The site on this Microbacteriaceae DNA-binding protein posed a mixed chemical problem. A nanobody had to cover hydrophobic side chains, satisfy the backbone of an exposed strand, and accommodate both arginines and glutamates. All structures and binding outcomes here were computed, and none was tested experimentally.

Target: MTTAILDAVQVSPFLTEAQAASRLGVVPKTLRNWRSARTGPPALRLGRSVRYHIEGLDGWALEQTAA

Starting nanobody: QVQLVESGGGLVQAGDSLRLSCAASGRTFSIVVMAWFRQAPGKEREFVAAIIGILGPTYYADSVRGRFTISKDNAKNTVNLRMNSLKSEDTAIYYCAAARYWDESDPESISPDNYWGQGTQVTVSS

Predicted structure:
Amino acid sequence: MTTAILDAVQVSPFLTEAQAASRLGVVPKTLRNWRSARTGPPALRLGRSVRYHIEGLDGWALEQTAA
Amino acid sequence: QVQLVESGGGLVQAGDSLRLSCAASGRTFSIVVMAWFRQAPGKEREFVAAIIGILGPTYYADSVRGRFTISKDNAKNTVNLRMNSLKSEDTAIYYCAAARYWDESDPESISPDNYWGQGTQVTVSS
């Protein structure tokens, strides 16, 4: 395995709003509503974009099932 | 709920190094941003450094860039701040914070639902 192969497989841990919504099984508007209400999975503003870090997204989902 | 406990503060001389630690416990699964802030007497709290996830990226205030290093120990759920070349203006109470929302362009504006430690005093003498 070369570094180039690892780079091609390597994915960003920062998901777009659409990717995060798909991962949770919701529509993107649900994420926007949760952000407005200061609830839901952790969100980051990176540059001009909202992103969801996969560790935080999955961690939040786990916390919902534990409740 | 998340509890944050800072340690490692103390009295040091200018030019010395010091390592602060912050241990997080409780419902930490959704916590992705860990940060250090500091507050000198009579001043507003200011951002020092932040780390996103276990591997970064990392962010630093200009006043500490190149001297301080933030890192996270994924095995112990602990964030560390290595402070080198300390100056008298670094004297402050250092607070650990955990955040569910963070804006890269405005690091001082941490979410109102953040968690804070009680702080650890760092004093840098002459």
């Amino acid at each position: 395995m070369t570094t180039a192969i690892l780079d091609a497989v390597q994915v960003s841990p920062f998901l777009t709003e659409a990717q995060a919504a798909s991962r949770l099984g919701v529509v993107p508007k649900t994420l926007r509503n949760w952000r407005s209400a200061r609830t839901g999975p952790p969100a980051l503003r990176l540059g001009r974009s909202v992103r969801y870090h996969i560790e935080g997204l999955d961690g939040w989902a786990l916390e919902q099932t534990a409740a | 709920q998340v509890q944050l406990v800072e340690s490692g503060g103390g009295l040091v001389q200018a030019g010395d190094s010091l390592r602060l630690s912050c241990a997080a416990s409780g419902r930490t699964f959704s916590i992705v941003v860990m940060a250090w802030f500091r507050q000198a007497p009579g001043k507003e709290r200011e951002f020092v450094a932040a780390i996103i996830g276990i591997l970064g990226p990392t962010y630093y205030a200009d006043s500490v860039r190149g001297r301080f290093t933030i890192s996270k120990d994924n095995a112990k759920n602990t964030v560390n701040l290595r402070m080198n070349s300390l100056k008298s203006e670094d004297t402050a109470i250092y607070y650990c914070a955990a955040a569910r929302y963070w804006d890269e362009s405005d690091p001082e504006s941490i979410s109102p639902d953040n968690y804070w430690g009680q702080g650890t005093q760092v004093t840098v003498s002459s």

Numbering runs sequentially along each chain, not by an antibody scheme. Initially, CDR1 lay against the target helix bearing Glu63, CDR2 reached target Phe14 and His53, and CDR3 paired with the strand at target Ala43 and Arg45. Each variant was compared with the reference, the best design up to that point.

## Variant 1

G53W + Y101F was predicted to bind more tightly and became the reference. In CDR3, Tyr101 had touched target Ala43 and hydrogen-bonded to Arg45. Phe101, lacking the hydroxyl, kept Ala43 and lay against Arg38 and Thr39. Trp53 in CDR2 found no stable partner. The pose also shifted, giving nanobody Arg27 a salt bridge to target Glu63 while loosening nanobody Ser30, so neither change could be credited alone.

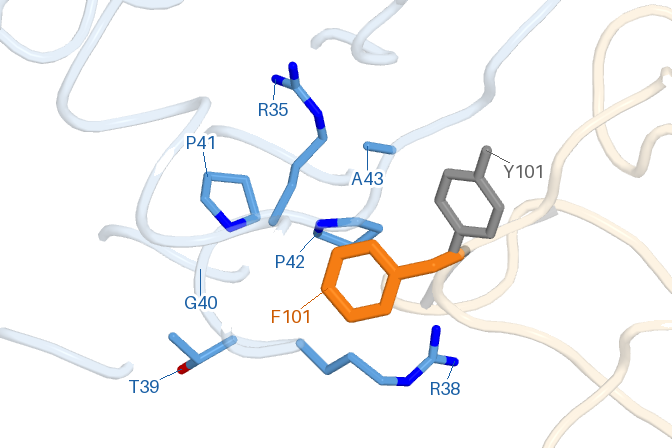
Y101F near target Arg38, Thr39 and Ala43, with the old side chain gray, the new one orange and target residues blue. Each close-up shows one of several predicted models, with close polar atoms joined by dashes; some don't hold up in repeat predictions, and the text doesn't count them.

## Variant 2

With F29E + W102F, predicted binding was weaker. Phe29 in CDR1 had covered target Gly56, Gly59 and Glu63, whereas Glu29 only grazed Glu55 and Gly56. Phe102 in CDR3 preserved the tryptophan's backbone hydrogen bonds to target Ala43 and Arg45 and its contact with Leu44. The visible damage was at position 29, though either change could have contributed.

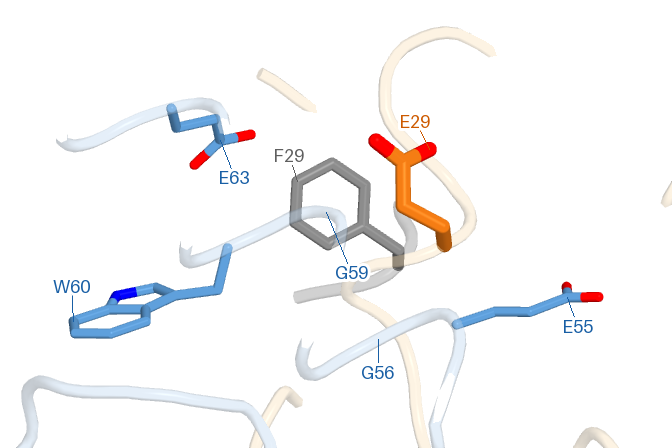
F29E beside target Gly56, Gly59 and Glu63.

## Variant 3

F29E alone was also predicted to bind more weakly. The glutamate left the glycine patch and contacted target Glu55. Glycines leave a helix surface open for a flat ring, and a carboxylate probably both covered it poorly and was repelled by the flanking glutamates.

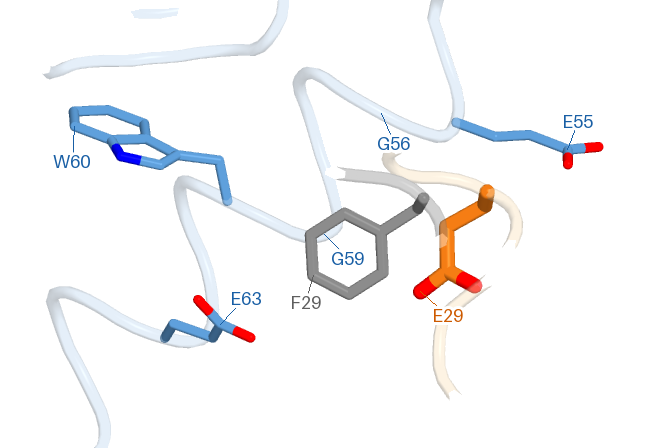
F29E with target Glu55, Gly56, Gly59 and Glu63.

## Variant 4

F101T + D103Q, both in CDR3, was predicted to bind far more weakly. Phe101 had rested on target Arg38, Thr39 and Ala43, and Asp103 against Arg45. The variant could not be placed reliably, but losing a ring and an acid beside these arginines could each have hurt.

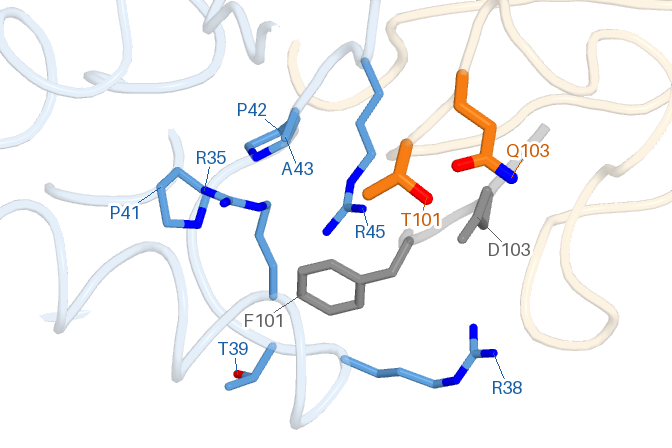
F101T + D103Q near target Arg38, Thr39, Ala43 and Arg45.

## Variant 5

F101H weakened predicted binding. Its pose was too uncertain to show new contacts. Histidine is aromatic but smaller and more polar than phenylalanine, which suggested that the surface around target Thr39 and Ala43 preferred a more hydrophobic ring.

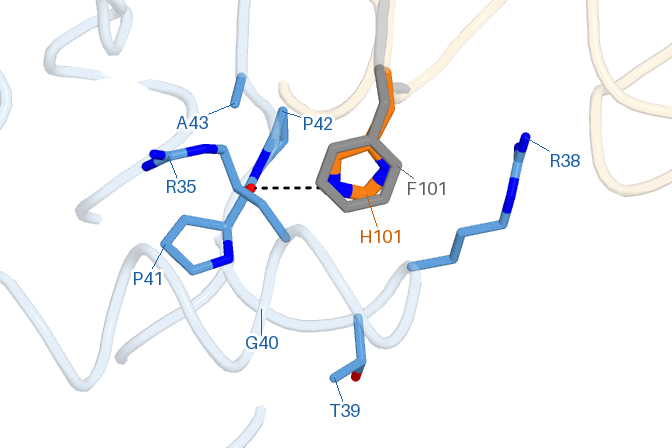
F101H beside target Arg38, Thr39 and Ala43.

## Variant 6

S30L + S109K was predicted to bind more tightly, and both changes were carried forward. Ser30 in CDR1 had only brushed target Pro42, while Leu30 settled against it, a reasonable hydrophobic pairing. Position 109 in CDR3 made no lasting contact either way. The leucine offered the visible explanation but was never tested alone.

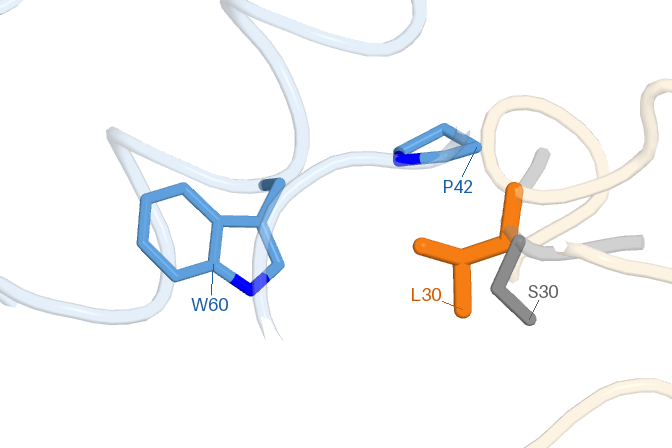
S30L near target Pro42 and Trp60.

## Variant 7

For E104K, the prediction was far weaker binding. Glu104 in CDR3 had paired its backbone with target Arg45 and leaned on Leu46, and the lysine variant had no dependable pose. Reversing the charge near that arginine may have disrupted the strand pairing, although the glutamate had shown no salt bridge.

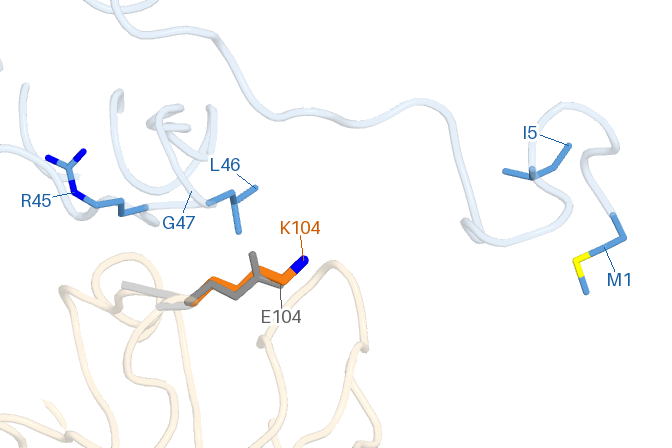
E104K beside target Arg45, Leu46 and Gly47.

## Variant 8

F101R + D113R was predicted to bind far more weakly. It removed both the ring lying on target Arg38 and the salt bridge from CDR3 Asp113 to that residue. No trustworthy pose emerged, but repulsion between the new arginines and Arg38 was a plausible cause.

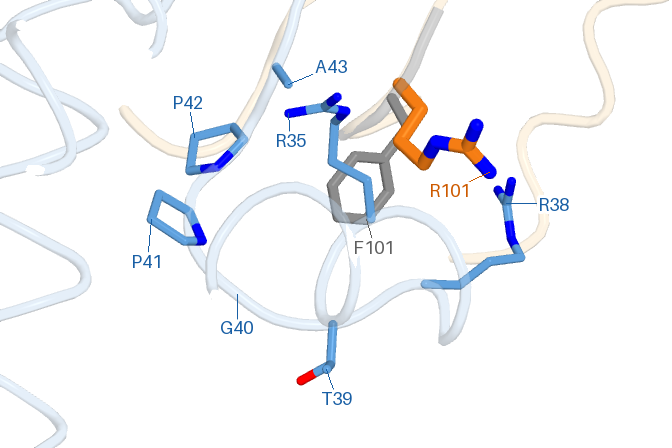
F101R, laid onto the reference pose, near target Arg38, Thr39 and Ala43.

## Variant 9

V33F + W102Y gave far weaker predicted binding. Tyr102 retained the strand hydrogen bonds and the contact with target Leu44, but Phe33 in CDR1 lost the valine's marginal touch on Leu44. CDR2 also lost contacts with target Ile5, Ala8 and Val9. The bulkier Phe33 may have disturbed neighbouring loops, though its effect was not isolated.

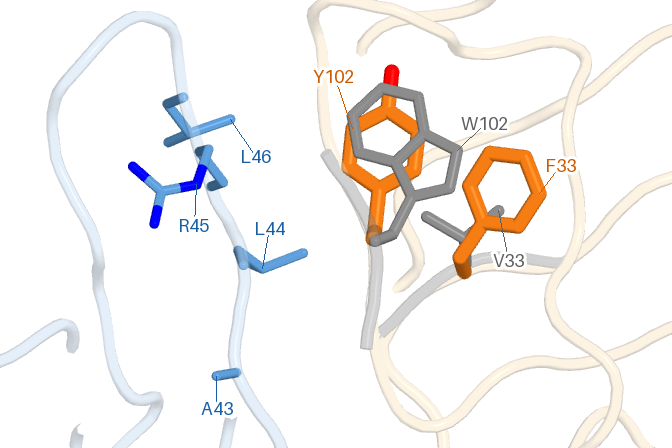
V33F + W102Y near target Ala43, Leu44 and Arg45.

## Variant 10

I54P + D113G was predicted to bind more weakly. Pro54 in CDR2 still met target Phe14 and His53, but Gly113 gave up the salt bridge to target Arg38. Nanobody Leu30 and Leu55 also lost their contacts with target Pro42 and Val9, respectively. The missing charge or proline's backbone constraint could have been responsible.

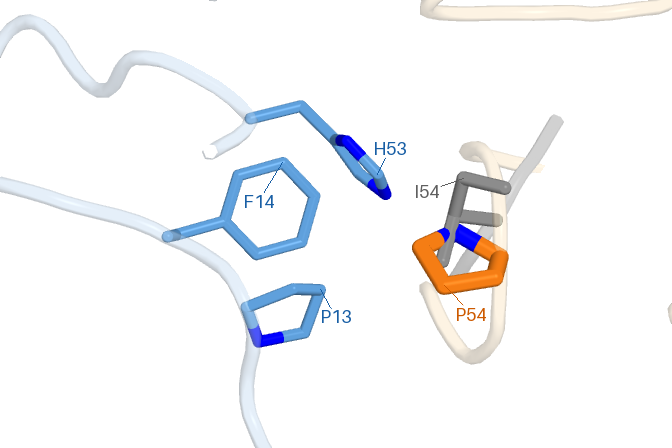
I54P beside target Phe14 and His53.

## Variant 11

F29E, repeated on the current reference, again lowered predicted affinity. Glu29 once more traded the glycine patch for target Glu55. Nanobody Arg27 gained a hydrogen bond to the backbone of target Gly59, and nanobody Leu30 reached target Trp60, but these evidently did not compensate.

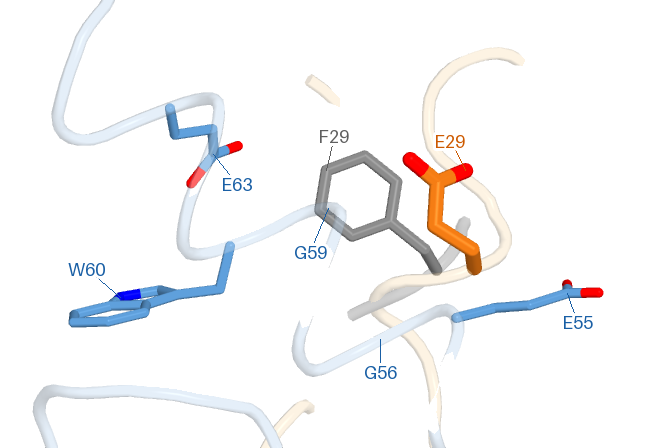
F29E against the target helix carrying Glu55, Gly56 and Gly59.

## Variant 12

P107R was predicted to bind more tightly and became the reference. Neither residue at this CDR3 position held on to the target, and elsewhere some packing against target Glu63 and Ala8 was lost. The contacts did not explain the improvement.

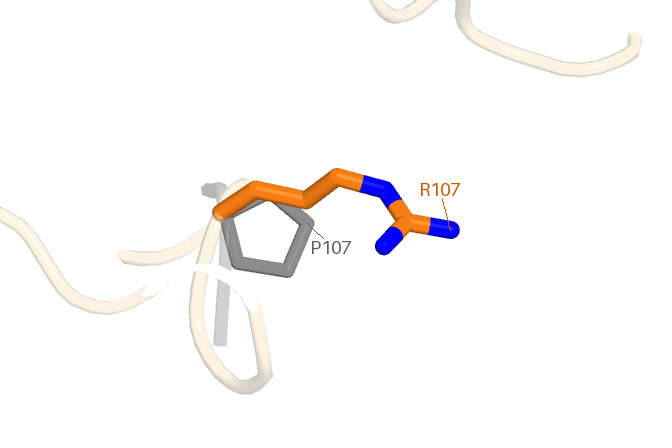
P107R, with no target residue close enough to be drawn.

## Variant 13

Predicted binding was far weaker for L30Q + I52P. Gln30 scarcely reached target Pro42, and Pro52 in CDR2 lost most of the isoleucine's contact with target Leu44. Nanobody Val32 picked up Leu44, but Phe101 slipped off target Ala43. Both changes thinned hydrophobic packing, and the proline may also have distorted CDR2.

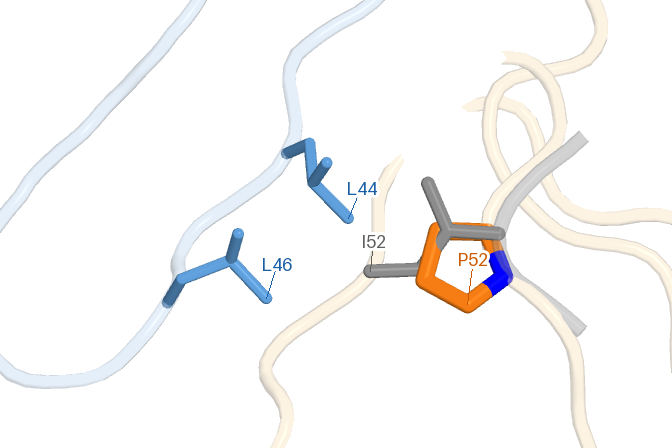
I52P near target Leu44 and Leu46.

## Variant 14

W102F on its own was predicted to bind more weakly. The backbone bonds to target Ala43 and Arg45 persisted, as did the contact with Leu44, so no lost partner accounted for the result. The larger indole perhaps filled the space or supported CDR3 better than a single ring.

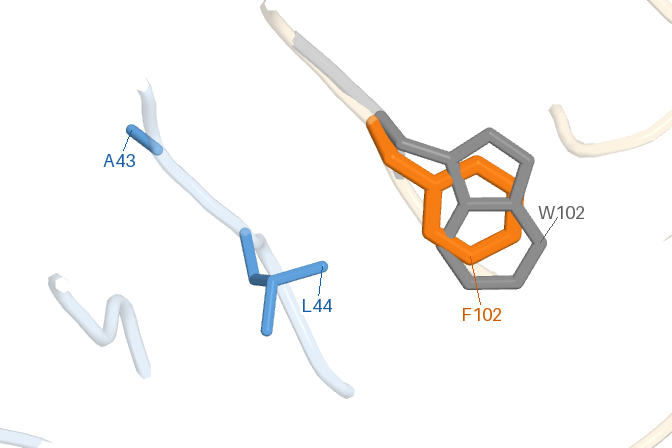
W102F beside target Ala43 and Leu44.

## Variant 15

F29M + D103M was predicted to bind far more weakly. It took away the ring over target Gly56 and Gly59 and the acid beside target Arg45. Without a credible pose, I could not tell where the methionines sat or which mattered more.

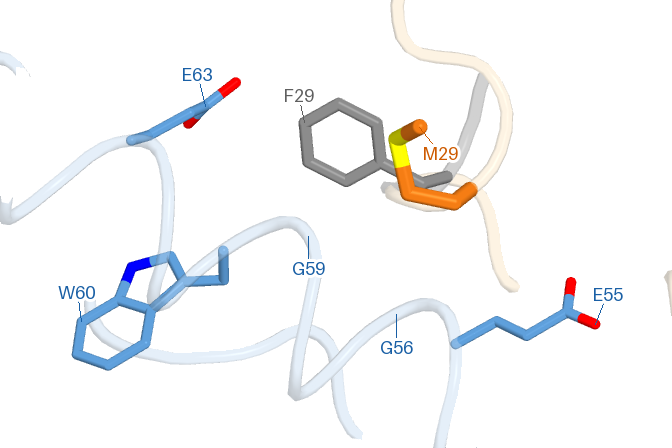
F29M near target Gly56, Gly59 and Glu63.

## Variant 16

W53L + N114D tightened predicted binding, and both changes were kept. Position 53 still had no steady partner. In CDR3, Asp114 formed a salt bridge with target Arg38 that the asparagine could not, while Asp113 lost its own, so the bridge moved along the loop. Nanobody Arg100 came close to Arg38, and Leu30 eased off target Pro42. Better charge pairing was possible, but the two changes were not separated.

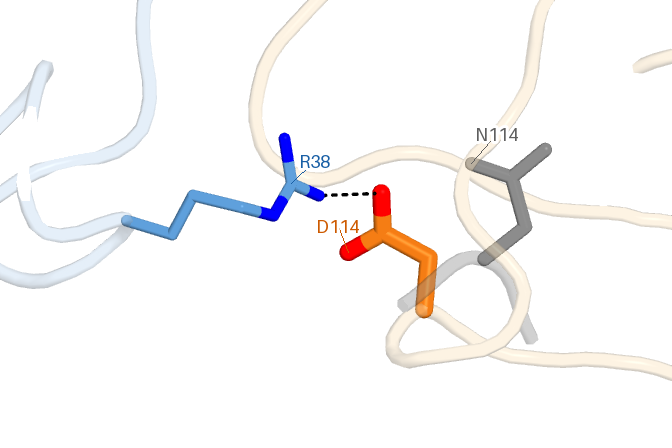
N114D beside target Arg38.

## Variant 17

With L30M + E104F, binding was predicted to be far weaker. Met30 made firmer contact with target Pro42 and Trp60, and Phe104 kept the backbone pairing with Arg45 and the contact with Leu46. Only nanobody Val32's contact with target Ala43 disappeared, which explained little. As with E104K, removing the acid may have been costly.

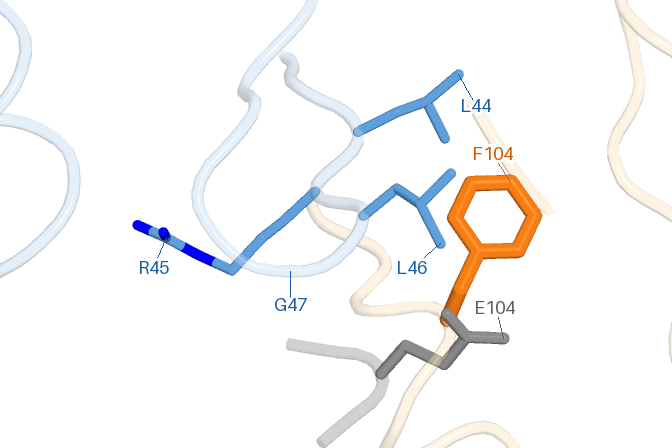
E104F near target Arg45 and Leu46.

## What the predictions favored

The best design was variant 16, carrying S30L + G53L + Y101F + P107R + S109K + N114D relative to the start. It was predicted to bind far more tightly than the starting nanobody, with a confidently modelled interface.

Final nanobody: QVQLVESGGGLVQAGDSLRLSCAASGRTFLIVVMAWFRQAPGKEREFVAAIILILGPTYYADSVRGRFTISKDNAKNTVNLRMNSLKSEDTAIYYCAAARFWDESDREKISPDDYWGQGTQVTVSS

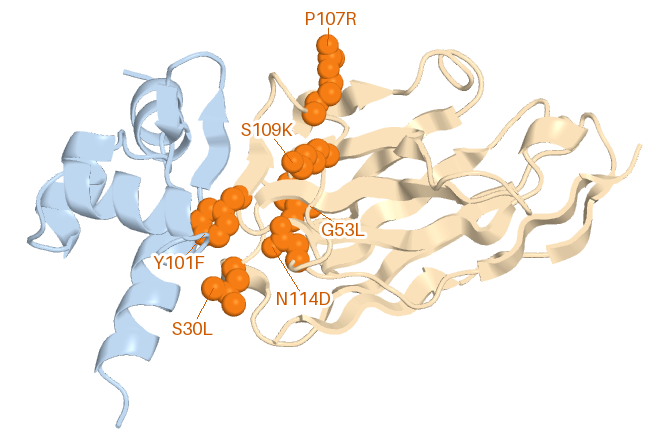
The final complex, with the target pale blue, the nanobody pale orange and side chains that differ from the start as orange spheres.

The predictions favored a CDR3 whose backbone at positions 100, 102 and 104 paired with target Ala43 and Arg45. Side chains mattered too: phenylalanine at 101 against the target surface from Arg35 to Ala43, tryptophan at 102 on Leu44, and glutamate at 104. An aspartate at 113 or 114 paired with target Arg38, and Asp103 beside target Arg45 seemed worth keeping, though it was never changed alone.

In CDR1, the favored arrangement put Phe29 on the helix at target Gly59 and Arg27 against target Glu63. Hydrophobic nanobody residues Val32, Ile52, Ile54 and Leu55 covered the patch formed by target Pro42, Leu44, Phe14 and His53.

The predictions argued against an acid at 29, small or polar replacements at 101, a smaller ring at 102 and lysine at 104. Prolines in CDR2, bulk at 33 and added positive charge facing target Arg38 also looked unfavorable, though each appeared only in a paired change.